# Substitutions in a minibinder against a TetR-type protein

The binder covers a largely helical surface of an HTH tetR-type domain-containing protein, where exposed glutamates and arginines flank a patch of alanines, tyrosines and other nonpolar residues. This 89-residue minibinder meets it with an N-terminal loop and helices 1 and 4.

Target sequence: MVRRNDQRRAALVDAAIEVLAAQGARGLTFRAVDTEAAVPPGTASNYFANRDDLLTQAGARVYERLRPDEETIARQRTAGRDRDAYVRLMRELVDRVASFRTGYLALLELRLEATRRPGLRAVLTERVREDVAANVAYHEASGLPGDAMAVKLLILALNWLIVEQLTLPDVFTEEERDRLVTAAVERIVVPDGPDRD

Starting binder: MLYFGGDYELIYDVRDALAKLTEKDSVEDLKKVVAELLKKLSPEAAEEYRKGFDEVIEEDRKSGGGMSMSELRRKALSAAIKAIYRYDR

Predicted complex (target, then binder):
Amino acid sequence: MVRRNDQRRAALVDAAIEVLAAQGARGLTFRAVDTEAAVPPGTASNYFANRDDLLTQAGARVYERLRPDEETIARQRTAGRDRDAYVRLMRELVDRVASFRTGYLALLELRLEATRRPGLRAVLTERVREDVAANVAYHEASGLPGDAMAVKLLILALNWLIVEQLTLPDVFTEEERDRLVTAAVERIVVPDGPDRD
Amino acid sequence: MLYFGGDYELIYDVRDALAKLTEKDSVEDLKKVVAELLKKLSPEAAEEYRKGFDEVIEEDRKSGGGMSMSELRRKALSAAIKAIYRYDR
Repeated sequence: MVRRNDQRRAALVDAAIEVLAAQGARGLTFRAVDTEAAVPPGTASNYFANRDDLLTQAGARVYERLRPDEETIARQRTAGRDRDAYVRLMRELVDRVASFRTGYLALLELRLEATRRPGLRAVLTERVREDVAANVAYHEASGLPGDAMAVKLLILALNWLIVEQLTLPDVFTEEERDRLVTAAVERIVVPDGPDRD
Repeated sequence: MLYFGGDYELIYDVRDALAKLTEKDSVEDLKKVVAELLKKLSPEAAEEYRKGFDEVIEEDRKSGGGMSMSELRRKALSAAIKAIYRYDR
């Protein structure tokens, strides 16, 4: 019984992600979620206190679904730890994140909503801060050149490249996008300057 | 969000365990979570994580307990990532 309620809630949250991606935050209503999930009208209102709650759970669910599967993890564990391997990992990561089109588009909608919803903004801010800190820690342990600022610049560049791909896909060709990922790594992940303390 | 490769499974386990802590939980609750996480690590990674975590706790003590639980969790996660990545083989 409890597991079935959790499964039902997850399906409704996944439906909210689809509604956000297809219709924007304006289209996100409990009714739209019920329709998308193919459940009886009134179902979603039993699982969420309000739209803020639904938006917050949708954000958390997108991040959960962005986790790589076990096959991807196994492949990445055997990858080299040199710069060429790092570029390949970044290209694979960009492709994987971009392949979750509806999730990424939903996150963009949620970010815009966060500008007007202090609770949602706090939740998303904490998640992003945690992701940034994790990536900095990975990089600091890797032995590759570049400091925390370089990692933050790379995160910004690659995320905006994904935004461009998913919103205005004809700005760059696929080949050009691949070159941009490589160039971002090579130009940003560089040795610190001589006046660094 | 983007992560480097490596031992994603263990890092996600650490992240999930730490994420259960809220601002209503204490530093002692955080220590209990970290103690359980240490059991999942190799001896070398566990020793490194313990050292890194002790530094986080000392930083909080020097600030008079001024670090929020969200800040404590982030620093505890960062210490775990460094330990796991350094000793993943």

All structures and changes in binding described here are predicted, not measured. Each mutant is compared with its parent, the best design so far, and is discarded unless stated otherwise.

## Arg74Lys

The Arg74Lys mutant shows greatly reduced predicted binding. In helix 4, Arg74 forms a salt bridge with target Glu126 and lies against Arg129 and Glu130. Lysine keeps the charge but yields no reliable model of the complex, suggesting that arginine's reach or broad guanidinium group matters.

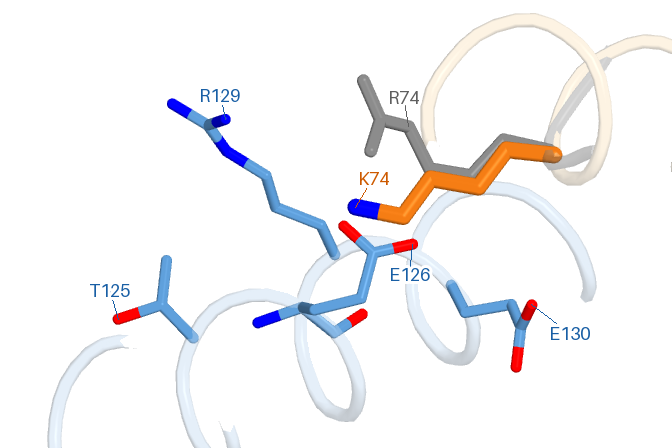
Arg74Lys laid onto the parent's pose, with the old side chain gray, the new one orange, and target Thr125, Glu126, Arg129 and Glu130 blue. Dashes in these pictures mark polar contacts in a single prediction; some don't hold up in repeat predictions, and the text doesn't count them.

## Tyr3Phe and Arg74Lys

With Tyr3Phe and Arg74Lys together, predicted affinity falls below the parent's. Loop residue Phe3 keeps target Ala134 and adds Asn135, while Lys74 retains the bridge to target Glu126 but leaves Glu130. The loss is milder than with lysine alone, so Phe3 may partly compensate.

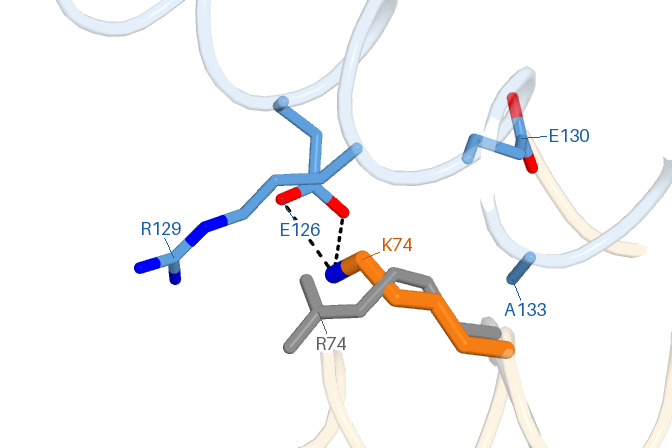
Arg74Lys beside target Glu126, Arg129, Glu130 and Ala133.

## Arg73Asn and Arg74Pro

The Arg73Asn/Arg74Pro mutant is expected to bind far more loosely. Both helix 4 arginines pair with target Glu126 in the parent, and without them the binder cannot be placed with confidence. Lost charge and helix distortion by proline are both plausible causes.

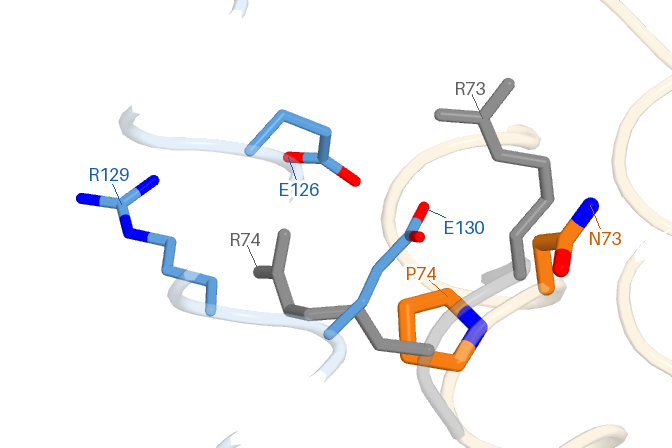
Arg73Asn and Arg74Pro with target Glu126, Arg129 and Glu130.

## Ile11Tyr and Ile81Leu

The computed effect of Ile11Tyr with Ile81Leu is strongly unfavorable. In helix 4, Ile81 rests on target Ala134, Ala137 and Tyr138, whereas leucine keeps only Ala134. Position 11, in helix 1, goes from grazing target Tyr138 to grazing Glu130 and Asp131. Either change of shape could be responsible.

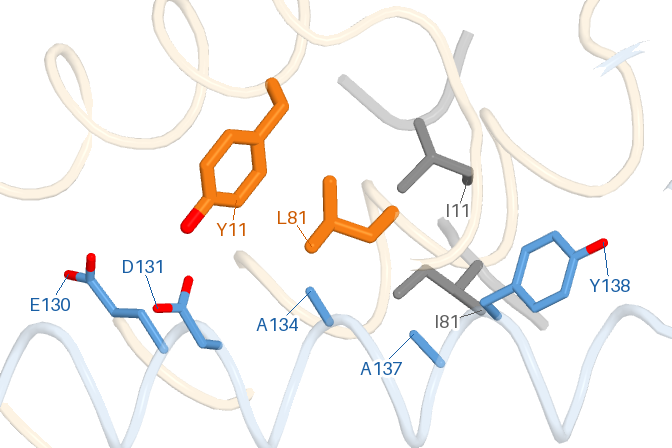
Ile11Tyr and Ile81Leu with target Glu130, Asp131, Ala134, Ala137 and Tyr138.

## Gly6Val and Asp16Thr

If the binder acquires Gly6Val and Asp16Thr, the modelled complex is less stable. Loop residue Val6 reaches target Tyr138, but Thr16 in helix 1 gives up aspartate's salt bridge to target Arg67. That loss may outweigh the new packing, although the effects are not separated.

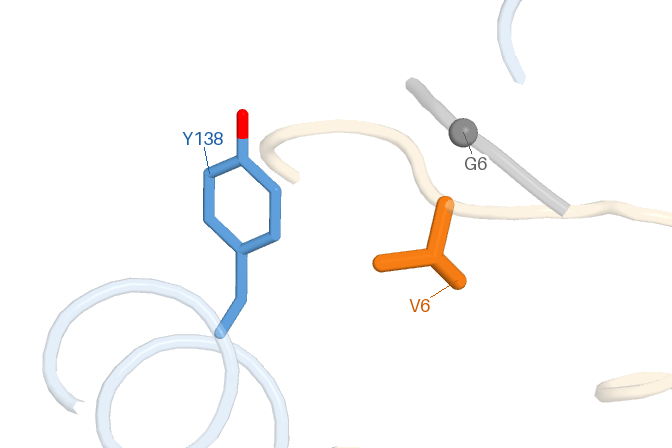
Gly6Val against target Tyr138, with the parent laid onto the new pose.

## Ile81Val

Introducing Ile81Val raises predicted affinity, and this mutant becomes the parent. Valine, one carbon smaller and still β-branched, keeps target Ala134, Ala137 and Tyr138. It may let helix 4 seat better, since binder Arg73 gains a bridge to target Glu130, replacing that from binder Arg15, and binder Arg74 reaches target Ala133.

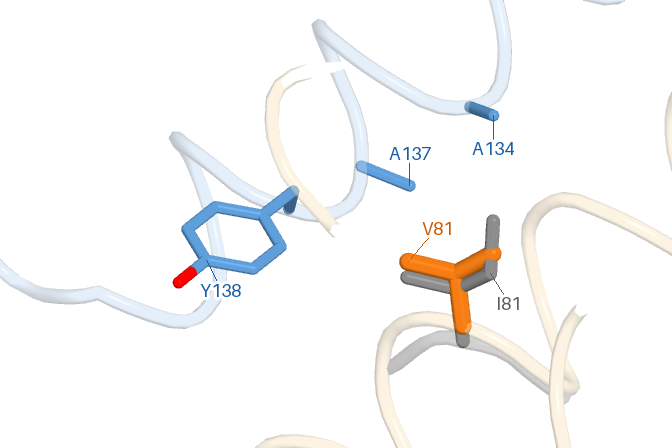
Ile81Val against target Ala134, Ala137 and Tyr138.

## Tyr8Ala and Leu77Ile

The Tyr8Ala/Leu77Ile mutant shows improved predicted binding, and both substitutions are carried forward. In helix 1, Tyr8 hydrogen-bonds to target Arg81 and touches Tyr138; alanine instead meets target Ile73. In helix 4, position 77 shifts from target Ala134 to Glu130. Binder Asp7 gains a salt bridge to target Arg81, perhaps using space the tyrosine vacates.

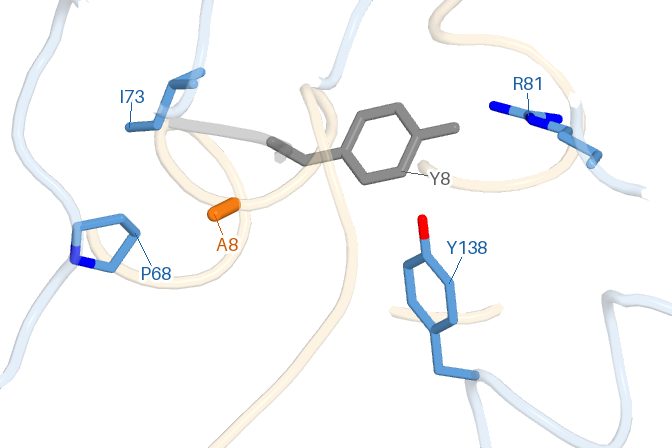
Tyr8Ala with target Pro68, Ile73, Arg81 and Tyr138.

## Ala8Tyr

Consider the reversion Ala8Tyr, for which predicted affinity is lowered. The ring lies against target Arg77 instead of Ile73, and binder Asp7 loses its bridge to target Arg81. Because binder Ile77 remains, this comparison isolates a benefit of alanine over tyrosine.

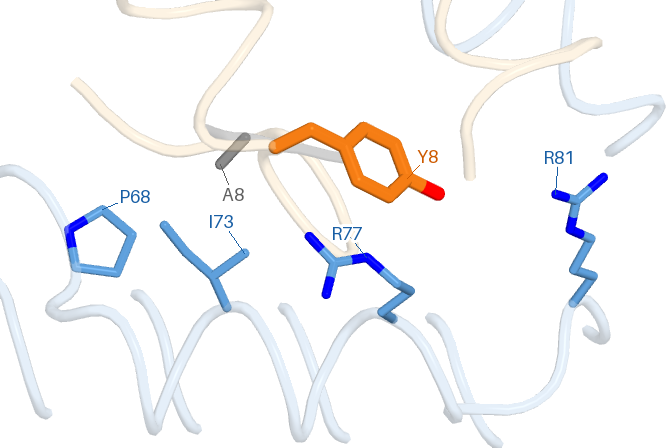
Ala8Tyr with target Pro68, Ile73, Arg77 and Arg81.

## Ala8Leu

Ala8Leu is expected to give a looser binder than the parent. Leucine keeps target Ile73 and adds Pro68, yet binder Asp7 switches from target Arg81 to Arg77. As with tyrosine, bulk here appears to disturb the neighboring loop.

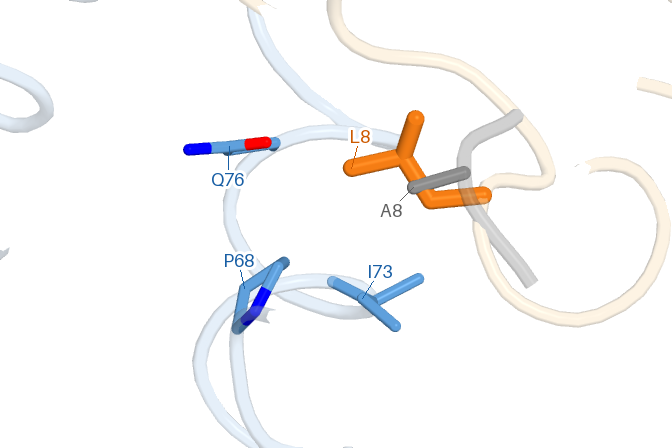
Ala8Leu beside target Pro68, Ile73 and Gln76.

## Ile11Asp

For Ile11Asp, the prediction is strongly unfavorable. Ile11 only brushes target Tyr138, and the mutant has no dependable pose, so contacts do not explain the result. A charge here may disrupt the packing of helix 1 within the binder.

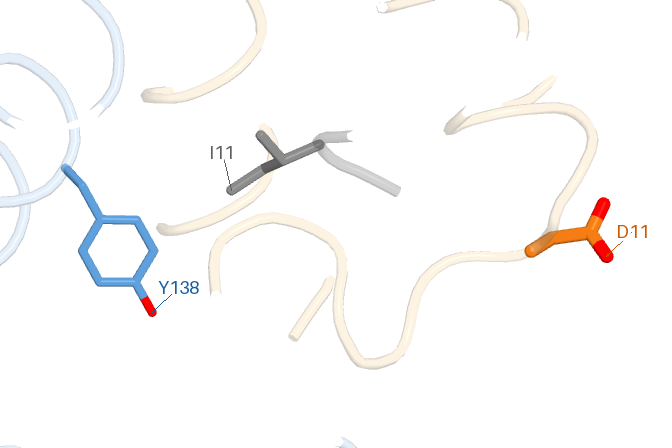
Ile11Asp laid onto the parent's pose, near target Tyr138.

## Gly5Met

With Gly5Met, the complex is predicted to be less stable. The loop glycine grazes target Gln76 and Tyr138, whereas methionine packs against Ala134 and Tyr138. However, binder Tyr3 loses target Ala134 and binder Asp7 loses target Arg81, suggesting that the added side chain displaces its neighbors.

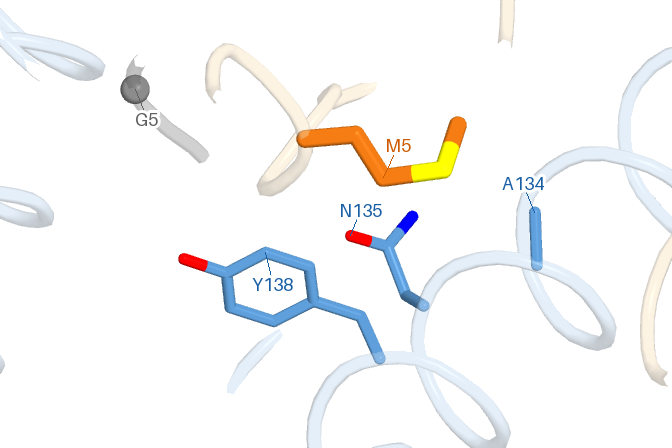
Gly5Met near target Ala134, Asn135 and Tyr138, with the parent laid onto the new pose.

## Arg74Asn and Ser78Met

Introducing Arg74Asn and Ser78Met into helix 4 sharply lowers computed affinity. Met78 engages target Ala133 and Ala137 more fully than serine, but the short, neutral Asn74 loses the bridge to target Glu126 and scarcely reaches Arg129 or Glu130. The earlier mutants point to the missing arginine as the likelier cause.

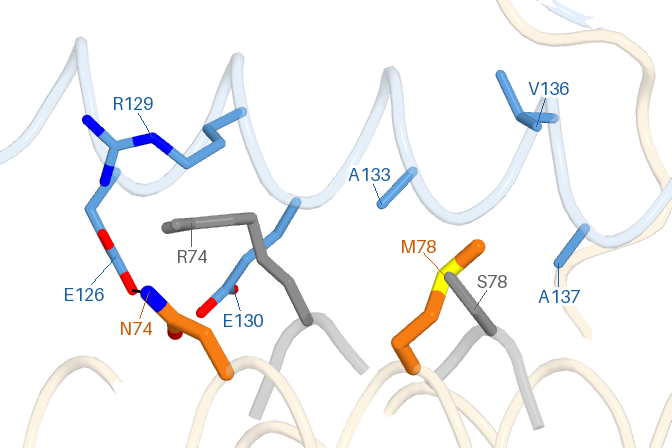
Arg74Asn and Ser78Met with target Glu126, Arg129, Glu130, Ala133, Val136 and Ala137.

## Gly6Ile and Asp7Asn

The Gly6Ile/Asp7Asn mutant shows improved predicted binding and becomes the parent. Position 6 trades a backbone hydrogen bond to target Arg77 for packing against Tyr138, while position 7 gives up the bridge to target Arg81 and rests on Arg77. The pose shifts, bringing binder Leu2 onto target Leu89 and Met90. Added nonpolar contact may repay the polar losses, but neither substitution can be credited alone.

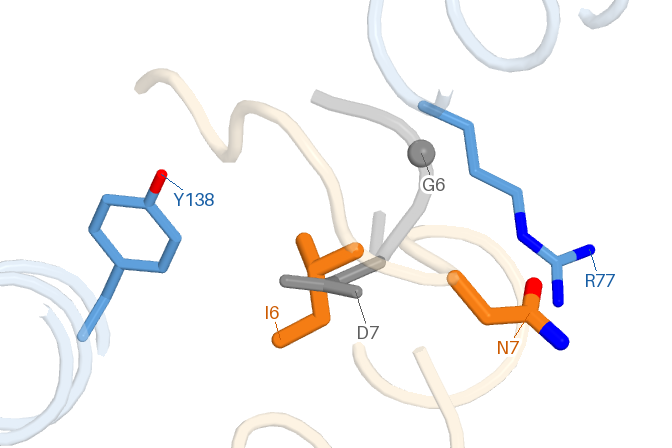
Gly6Ile and Asp7Asn near target Arg77 and Tyr138, with the previous parent laid onto the new pose.

## Lys82Phe

For Lys82Phe, modelled affinity lies far below the parent's. Lys82 in helix 4 touches target Ala137 and pairs with Glu140. Phenylalanine contacts target Glu140 and Ala141 but cannot complement the acid. The pose shifts and binder Leu2 leaves target Leu89 and Met90, so the salt bridge may help align the whole binder.

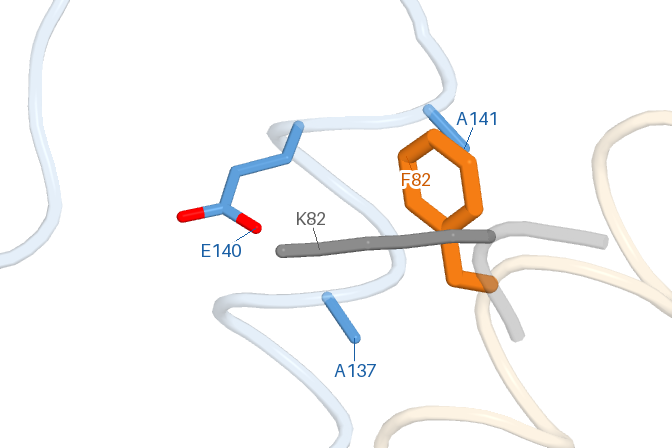
Lys82Phe beside target Ala137, Glu140 and Ala141.

## Gly5Gln and Ile6Phe

The Gly5Gln/Ile6Phe mutant is expected to bind less tightly. Gln5 loses glycine's backbone hydrogen bonds to target Gln76 and Arg81. In a shifted pose, Phe6 extends beyond target Tyr138 to Tyr86, Leu89 and Met90, while binder Leu2 loses Leu89 and Met90. The ring may simply compete for surface already covered.

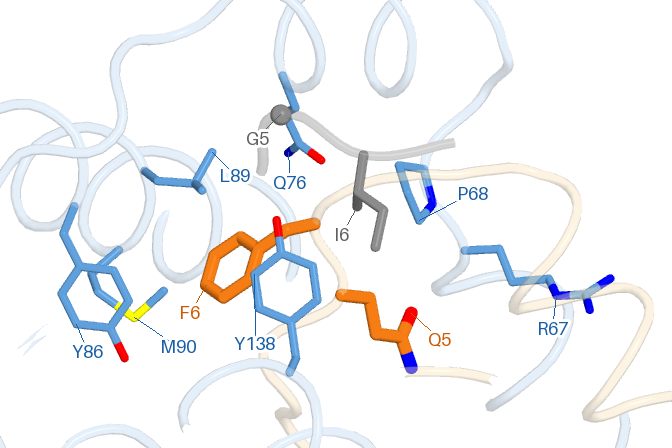
Gly5Gln and Ile6Phe near target Gln76, Tyr86, Leu89, Met90 and Tyr138, with the parent laid onto the new pose.

## Phe4Asn and Tyr85Leu

The computed effect of Phe4Asn with Tyr85Leu is highly unfavorable. In the loop, Asn4 keeps target Leu89 and hydrogen-bonds to the Gly80 backbone, but lacks the ring's packing against Tyr86 and Tyr138. In helix 4, Leu85 preserves tyrosine's packing partners but not its hydrogen bond to target Arg81. Either aromatic residue, or both, may be important.

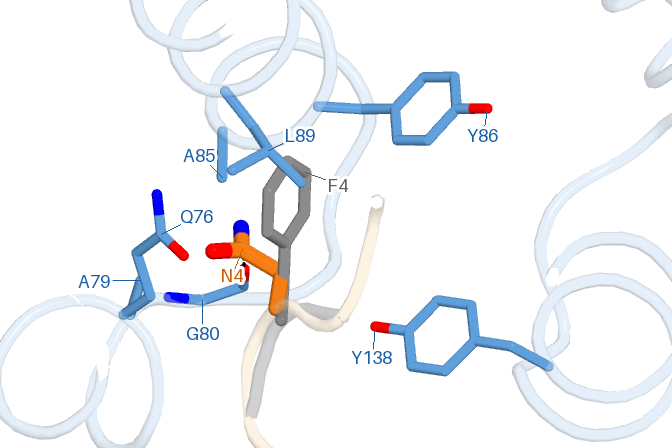
Phe4Asn among target Gly80, Tyr86, Leu89 and Tyr138.

## Arg74Lys in the current parent

When this parent acquires Arg74Lys, the predicted complex is far less stable. Arginine still bridges to target Glu126 and lies along Arg129 and Glu130, whereas the lysine mutant cannot be reliably placed. The gains elsewhere apparently leave the preference for arginine intact.

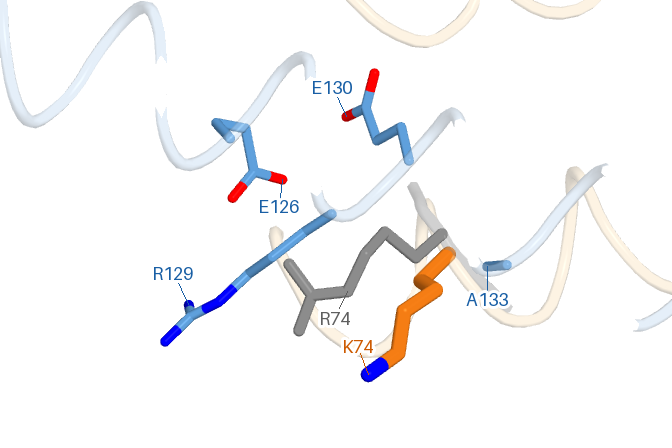
Arg74Lys with target Glu126, Arg129, Glu130 and Ala133.

## Gly5Pro and Ala19Arg

Introducing Gly5Pro and Ala19Arg greatly lowers predicted affinity. In helix 1, Arg19 bridges to target Glu130 and Asp131 where alanine makes no lasting contact, but also approaches the like-charged Arg127. Pro5 meets target Leu93 in a shifted pose, without glycine's hydrogen bonds. Proline's rigidity and missing amide hydrogen may be responsible, as may the repulsion.

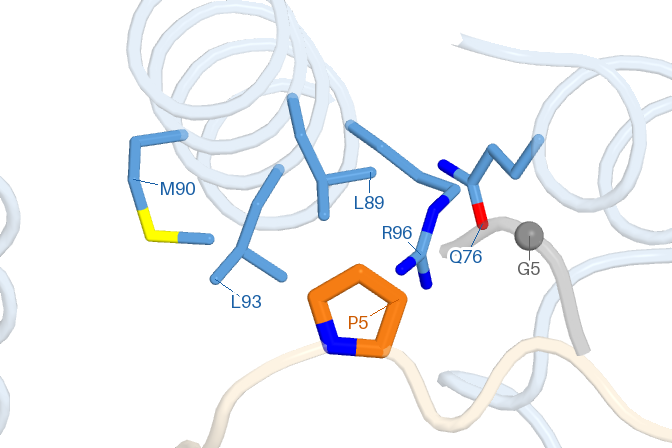
Gly5Pro near target Gln76, Leu89, Met90, Leu93 and Arg96, with the parent laid onto the new pose.

## The resulting design and the target's preferences

The best design carries Gly6Ile, Asp7Asn, Tyr8Ala, Leu77Ile and Ile81Val. It is predicted to bind far better than the starting binder, through a confidently modelled interface.

Final binder: MLYFGINAELIYDVRDALAKLTEKDSVEDLKKVVAELLKKLSPEAAEEYRKGFDEVIEEDRKSGGGMSMSELRRKAISAAVKAIYRYDR

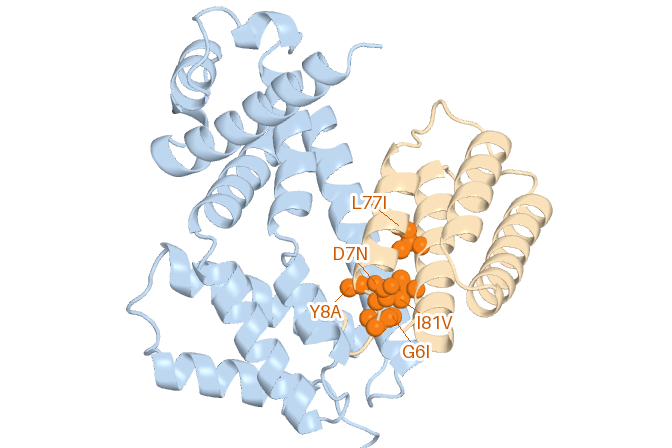
The final complex, with the target pale blue, the binder pale orange and the substituted side chains as orange spheres.

The predictions favor a helix 4 with positive charges flanking a compact nonpolar center. Binder Arg73 and Arg74 engage target Glu126 and Glu130, and binder Lys82 pairs with target Glu140. Between them, the small, branched Val81 suits the patch of target Ala134, Ala137 and Tyr138, with binder Ile77 alongside. Further on, binder Tyr85 offers both packing and a hydrogen bond to target Arg81.

In the loop, they favor hydrophobic Met1, Leu2, Phe4 and Ile6 over the surface formed by target Tyr86, Leu89, Met90, Leu93 and Tyr138, with glycine at position 5 for close backbone contact. Helix 1 fares best with a small residue at 8, isoleucine at 11 and, less certainly, aspartate at 16 facing target Arg67.

The predictions argue against replacing binder Arg74, even with lysine, exchanging Lys82 for an aromatic residue, putting an acid at 11, or adding bulk at 5 or 8. On this surface, a larger side chain often gains contacts of its own while its neighbors lose theirs.